Nanobody designs against the FAD assembly factor SdhE

The starting design was a 124-residue nanobody (VHH), modelled against a patch of helices and loops on SdhE from Gammaproteobacteria. All structures and binding effects here were predicted by computation, and none was measured in an experiment.

Target sequence: MDADRARITWACRRGMLELDLMLEGFMERGYDALPEAERPVFERLLKTGDQQLLAWLMGHEQTDEKEFIHVIKAIRTST

Starting design: QVQLQESGGGLVQAGDSLRLSCAASGRTSDILTTGWFRQAPGKEREFVAGISWSGGRTHYADFVKGRFTISRDNVKNTVYLQMNSLKPEDTAVYYCAAQAETYTPYYSEIEEYWGQGTQVTVSS

Structure prediction before any mutation:
């Protein structure tokens, strides 16, 4: 578990300050509450390029990928 | 289009130090973050340390406990892992990894790239 969290935290560091703060905050405050079945969905979400991911996490765009909706909401609410 | 080549592994005694290098080539401007992973025989690959390509922010697995330091030489596009106070349980193949952004005409995605690995063996 510690190795998985460390790898996922590494994947959250994108080099864009606002995105990094949101993803790191989620890892600190929200990741443990995410249902186990949704953790692979979060990892797939992290494969999204920075501009699109930021637009979803800021609420400027809605994703049309149904599997991402709940995880995005969880990230946005874990400020 | 990123290539990673590890070097610096070898056989050392417990308590010794060793410095691993990971030379990045190809489209290195697309790299976002790099890191080191390790895999001992019969075990899962595990994260050791990471460093962002810009800004130099570092992150370490808990088991490192200050014994290892990751750093980057911006001129050489090389990432280092300085390993001090080595223990027999540090014996593993150490892999360099990178996450880089890949662009199409329509979107971008994050791709992972891996080196071939370098063996570190720590005898008691």
């Amino acid at each position: 578990m510690d190795a998985d969290r460390a790898r996922i935290t590494w994947a959250c560091r994108r080099g864009m300050l606002e995105l990094d703060l949101m993803l790191e905050g989620f890892m600190e405050r929200g990741y443990d509450a995410l249902p186990e079945a949704e953790r692979p969905v979060f990892e797939r979400l992290l494969k999204t390029g920075d501009q699109q991911l930021l637009a979803w996490l800021m609420g400027h765009e809605q994703t049309d990928e149904k599997e991402f909706i709940h995880v995005i909401k969880a990230i946005r609410t874990s400020t | 289009q990123v290539q990673l080549q590890e070097s610096g592994g070898g056989l050392v005694q417990a308590g010794d130090s060793l410095r691993l290098s990971c030379a990045a080539s190809g489209r290195t401007s697309d790299i976002l973050t790099t890191g080191w992973f390790r895999q001992a025989p019969g075990k899962e690959r595990e994260f050791v340390a990471g460093i962002s390509w810009s800004g130099g922010r570092t992150h370490y697995a808990d088991f490192v406990k200050g014994r290892f330091t990751i750093s980057r030489d911006n001129v050489k596009n090389t990432v280092y892992l300085q390993m001090n106070s080595l223990k027999p349980e540090d014996t593993a193949v150490y892999y360099c990894a990178a996450q880089a952004e890949t662009y199409t005409p329509y979107y971008s995605e994050i791709e992972e790239y891996w080196g071939q690995g370098t063996q570190v063996t720590v005898s008691s």

Residues were numbered sequentially along each chain, without an antibody scheme. The binder gathered around target W10, touching it with T33 in CDR1, framework F37 and F47, and A97 and Q99 in CDR3, while T33 and T34 hydrogen-bonded to it. In CDR2, H59 lay against target T9 and R13, and R57 formed salt bridges with target D20 and E24. In CDR3, S108 and I110 made backbone hydrogen bonds with target G49 and K47, respectively. Each new design was built from the best so far, called the working design, and compared with it.

The first replacement, G50→W in CDR2, was predicted to be severely damaging. The glycine had only grazed target W10, and with tryptophan there the binder could not be placed reliably. A large ring may have had no room so close to the target's own tryptophan.

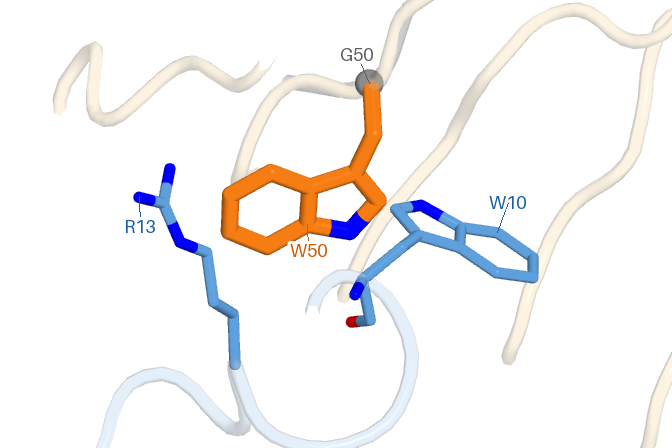
Binder G50→W near target W10 and R13, with the variant laid onto the earlier pose, the old residue in gray, the new in orange and the target's in blue. These views use one predicted model apiece and draw its polar contacts as dashes; the discussion ignores those that don't recur across predictions.

With G55→D, also in CDR2, the modelled interaction got much stronger. The glycine had made no lasting contact, whereas the aspartate formed a salt bridge with target R13, the likely source of the gain. Binder T33 and S52 also settled against R13, and L32 against target R14, although some contacts went, including the salt bridge from R57 to target D20. This became the working design.

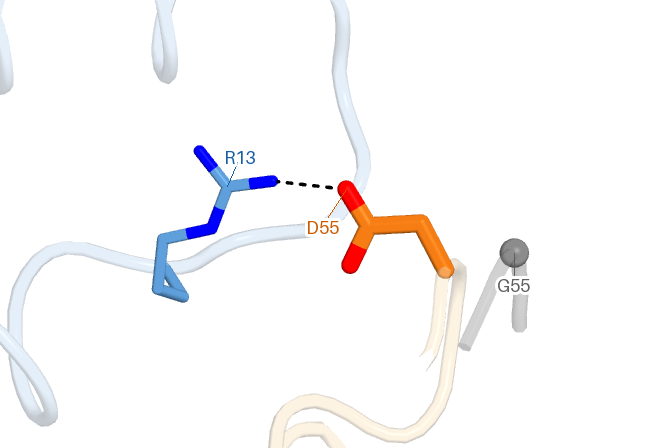
Binder G55→D, shown with target R13.

Replacing that aspartate, D55→T, gave a design expected to be a far weaker binder. Threonine rested on target G15 and had no charge to offer target R13. The pose shifted, and binder T33 no longer lay against target W10 and R13. New contacts, including a salt bridge from E112 to target R7, apparently did not compensate, and D55 stayed.

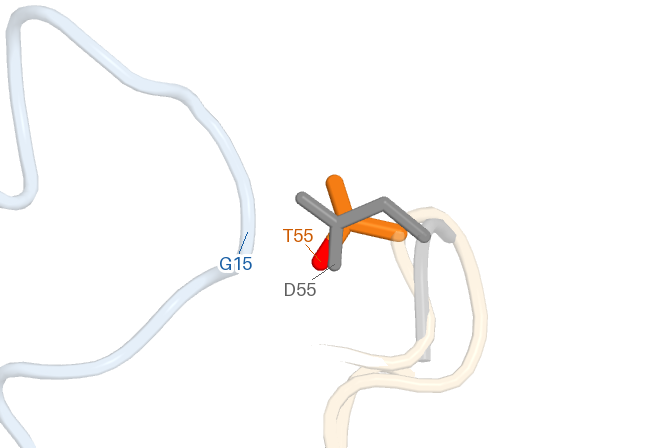
Binder D55→T beside target G15, with the old binder laid onto the new pose.

The next design, G50→A, was far inferior by the score. Alanine added only a methyl group where glycine had lightly touched target W10, yet no dependable pose emerged. This suggested either a very tight space or a backbone shape that needed glycine.

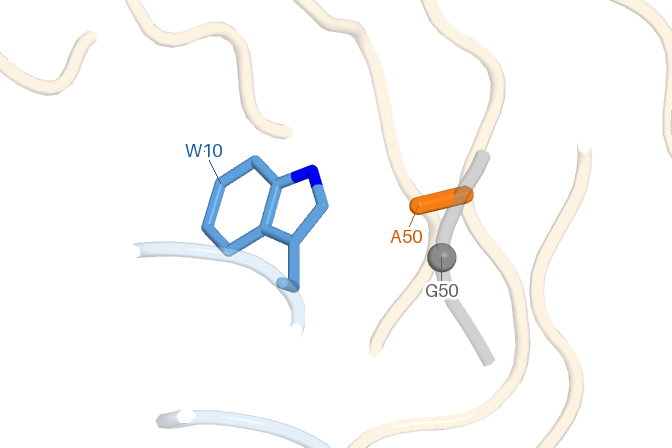
Binder G50→A, shown with target W10.

In CDR3, Q99→R was predicted to be advantageous. Arginine kept the glutamine's packing against target W10 and A11 and added a hydrogen bond to the backbone of target L46. Its longer reach seemed to outweigh both the nearby positive charge of target R14 and the loss of packing between binder S52 and target R13. R99 joined D55 in the working design.

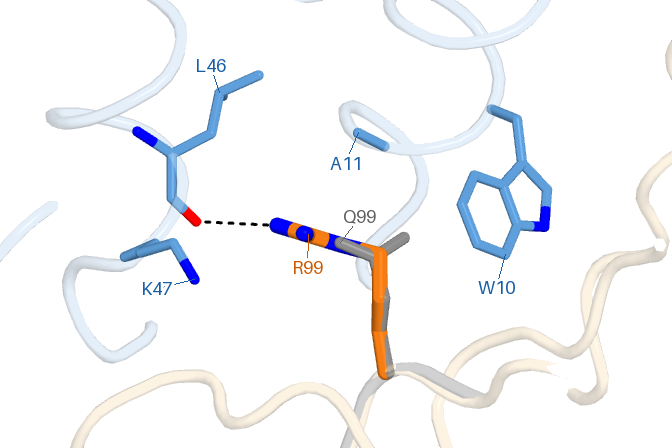
Binder Q99→R among target W10, A11, L46 and K47.

G50→M was expected to hurt badly. The glycine's glancing contact with target W10 again gave way to a complex too uncertain to interpret. Even a flexible side chain seemed not to fit, so glycine was retained.

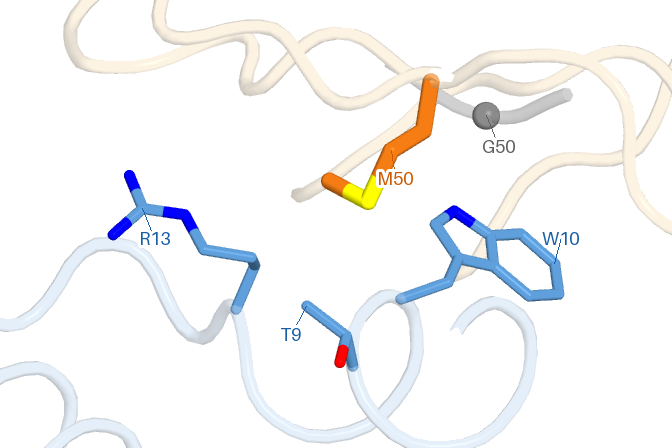
Binder G50→M near target T9, W10 and R13.

After A97→E in CDR3, the modelled interaction got much weaker. Alanine had been at the edge of contact with target W10, and glutamate hydrogen-bonded to it. However, binder T34 lost its backbone hydrogen bond with W10, T33 came off target R13, and F47 came off target R7. Fitting a larger, charged group beside the tryptophan probably cost more than the new bond returned, and the replacement was dropped.

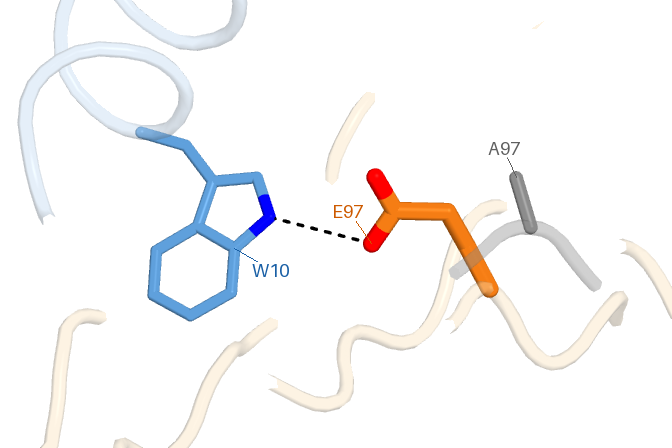
Binder A97→E beside target W10.

A design combining L32→K in CDR1 with R57→I in CDR2 was superior by the score. Lysine lay along target R14 as leucine had, and despite their like charges it hydrogen-bonded to that residue's backbone and formed a salt bridge with target D50. Isoleucine gave up the arginine's salt bridge with target E24 and only brushed target R13, but it also removed a positive charge from beside R13. Either change could have supplied the gain, and both entered the working design.

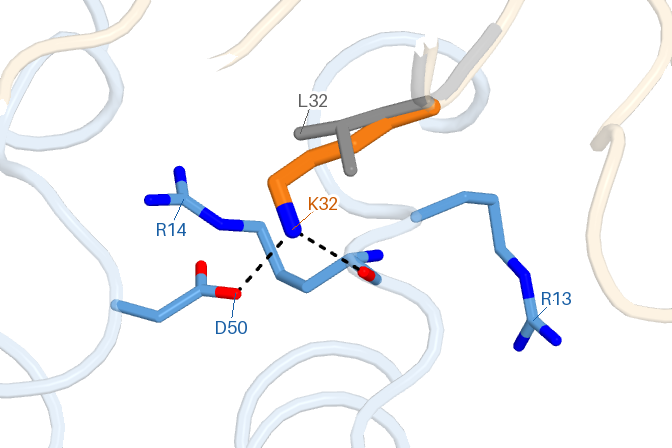
Binder L32→K with target R13, R14 and D50.

Together, K32→I and D55→G were predicted to be damaging. Isoleucine still leaned on target R14 but could form neither the hydrogen bond to its backbone nor the salt bridge with target D50. Glycine left target R13 without its acidic partner, and binder S52 and H59 stopped packing there too. The lost charge pairs offered a plausible explanation, though their shares could not be separated.

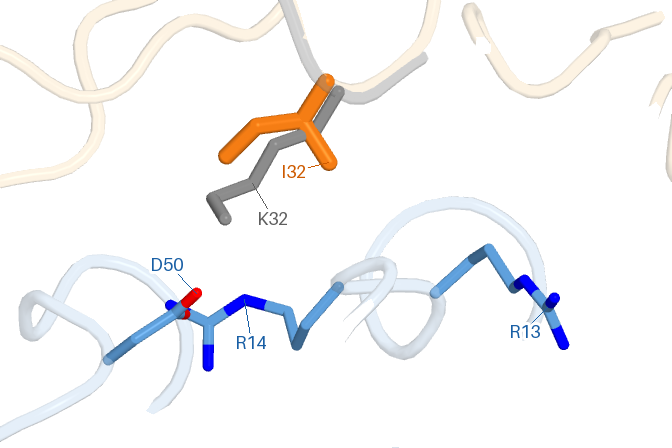
Binder K32→I with target R13, R14 and D50.

K32→L with D55→G, which restored the starting residues at both positions, was expected to give a weaker binder. Leucine only skimmed target R13 and R14, and glycine held no persistent contact, so the salt bridges with target D50 and R13 were again absent. Binder I57 came to rest against R13, apparently a poor substitute. The working design kept K32 and D55.

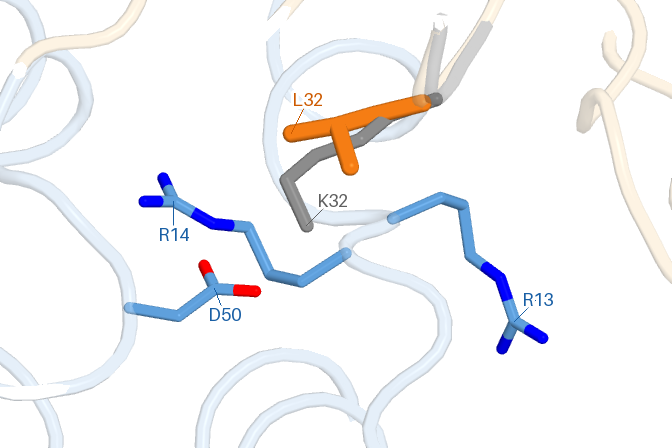
Binder K32→L with target R13, R14 and D50.

The pair D55→Y and E101→H came out far inferior by the score. In CDR3, histidine preserved the glutamate's packing against target G49 and D50 and its hydrogen bond to the D50 backbone, while removing a negative charge near that aspartate. Tyrosine traded the salt bridge with target R13 for faint contacts with target R13, G15 and D20. The contacts pointed to position 55 as the likelier cause, but E101→H was not tested alone.

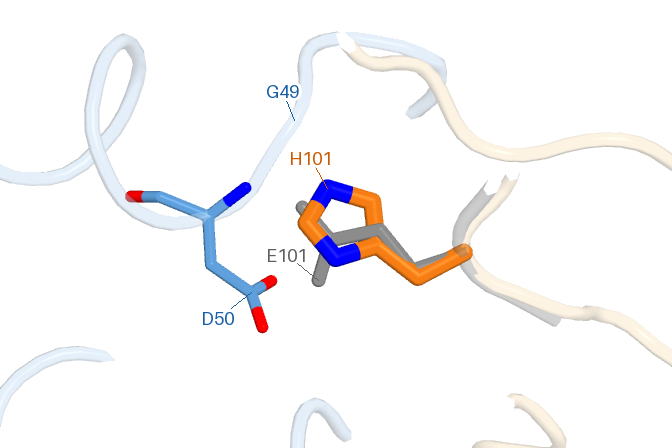
Binder E101→H beside target G49 and D50.

In CDR1, K32→E with T33→F was expected to hurt greatly. Lysine had paired with target D50, and threonine had hydrogen-bonded to target W10 while packing against it and target R13. The variant had no trustworthy pose, so no new contacts could be read. Glutamate might have been repelled by D50, and phenylalanine, bulky and lacking a hydroxyl, might have fitted poorly beside W10. Neither was kept.

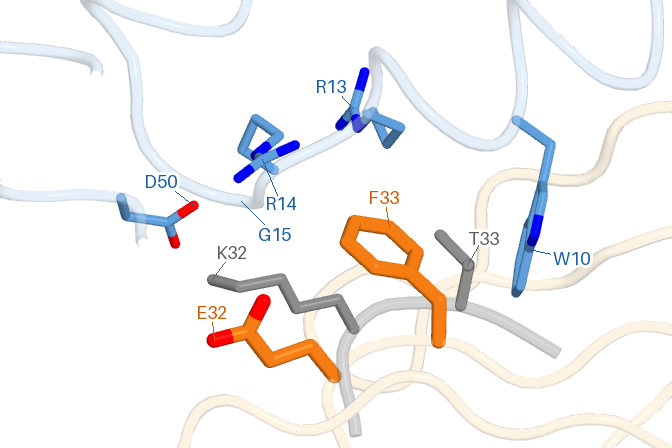
Binder K32→E and T33→F with target W10, R13, R14, G15 and D50.

I57→A was predicted to be tolerated, with essentially no change. Alanine, like isoleucine, made only marginal contact with target R13, and binder S52 switched from packing against that arginine to hydrogen-bonding with it. The bulk of isoleucine seemed to contribute little, but with nothing gained, I57 stayed.

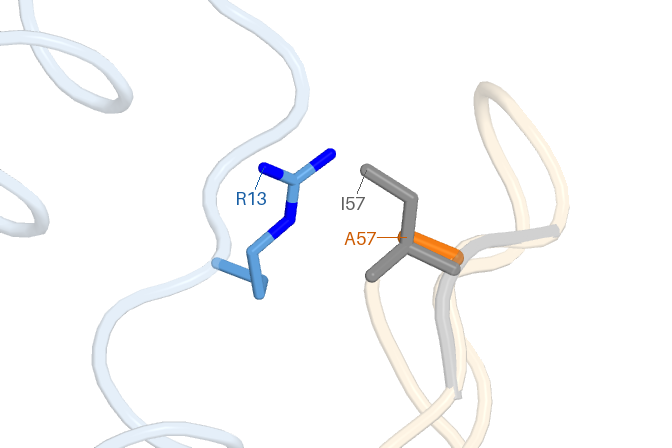
Binder I57→A near target R13.

When G35→S in CDR1 was combined with S54→V in CDR2, the modelled interaction got far weaker. The new serine pressed on target W10, which glycine had scarcely reached, while valine lost the light contact that S54 had made with target G15. The binder shifted, and although R99 and S108 found new hydrogen bonds, T34 lost its backbone bond with W10 and K32 its packing against target R14. Crowding of W10 was a reasonable inference, though the valine could have contributed. The pair was discarded.

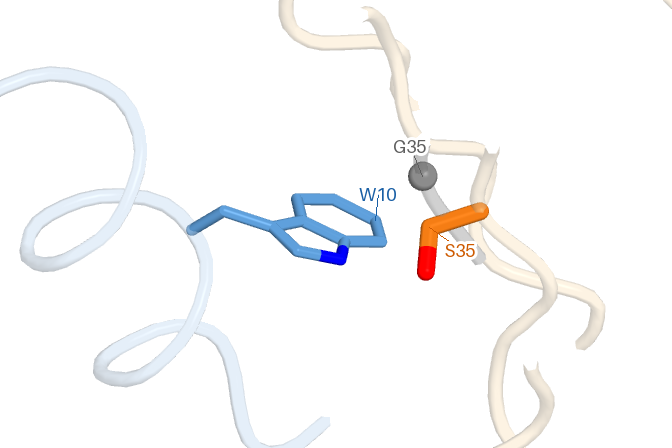
Binder G35→S beside target W10.

I57→T was about level with the working design by the score. Threonine stayed on the fringe of target R13, as isoleucine had, and binder S52 again exchanged packing for a hydrogen bond there. Position 57 appeared indifferent among these uncharged side chains, and the working design was unchanged.

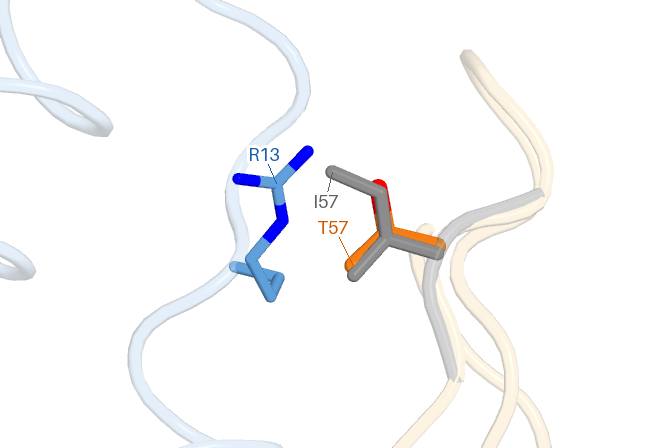
Binder I57→T near target R13.

S52→D with S54→F, both in CDR2, was expected neither to help nor to hurt. Aspartate kept the serine's packing against target R13 and added a salt bridge. Phenylalanine lay against target R14 and G15, where serine had only grazed G15. Elsewhere, binder F63 gained contact with target A3, and H59 lost contact with target T9. The contacts did not explain why this fuller interface brought no gain, and the pair was not adopted.

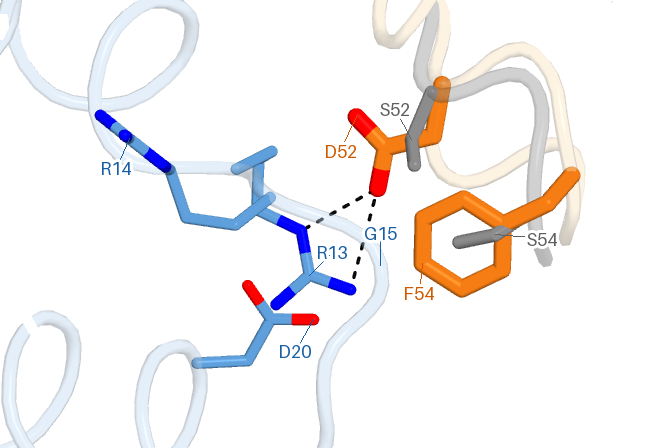
Binder S52→D and S54→F with target R13, R14, G15 and D20.

The best design overall carried L32→K, G55→D, R57→I and Q99→R. It was expected to be a much stronger binder than the starting design, and its interface was predicted with confidence.

Final design: QVQLQESGGGLVQAGDSLRLSCAASGRTSDIKTTGWFRQAPGKEREFVAGISWSDGITHYADFVKGRFTISRDNVKNTVYLQMNSLKPEDTAVYYCAARAETYTPYYSEIEEYWGQGTQVTVSS

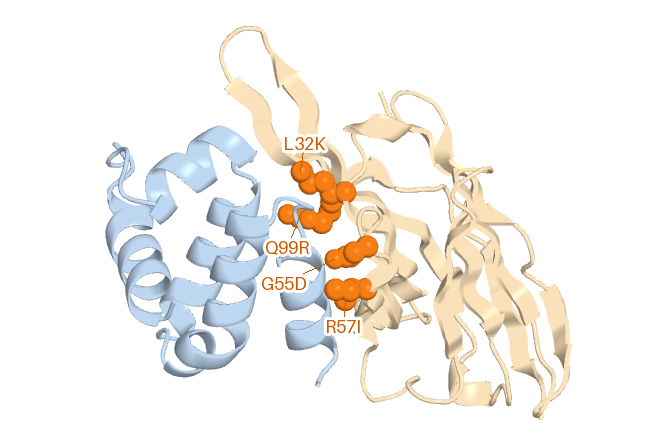
The whole final complex, with the target in pale blue, the binder in pale orange and the side chains that differ from the start as orange spheres.

The predictions favored a binder that surrounded target W10 without crowding it. Binder T33, F37, F47, H59 and R99 supplied the packing, with hydrogen bonds from T33 and T34. Around that core they favored an aspartate at binder position 55 to pair with target R13, and a long hydrogen-bond donor, arginine, at 99 to reach the backbone of target L46. Lysine at 32, reaching target R14 and D50, was favored in combination with an uncharged residue at 57, where isoleucine, alanine and threonine served about equally. Binder E101, S108 and I110 completed the interface along the backbone of target D50, G49 and K47.

The predictions argued against replacing binder G50 or giving up the acid at 55, and against glutamate at 97. With less certainty, because these came in paired replacements, they also disfavored an acidic or hydrophobic residue at 32, an aromatic ring at 33 and a side chain at 35. Extra contacts alone were not enough: the favored designs added well-placed polar partners while leaving the fit around target W10 largely intact.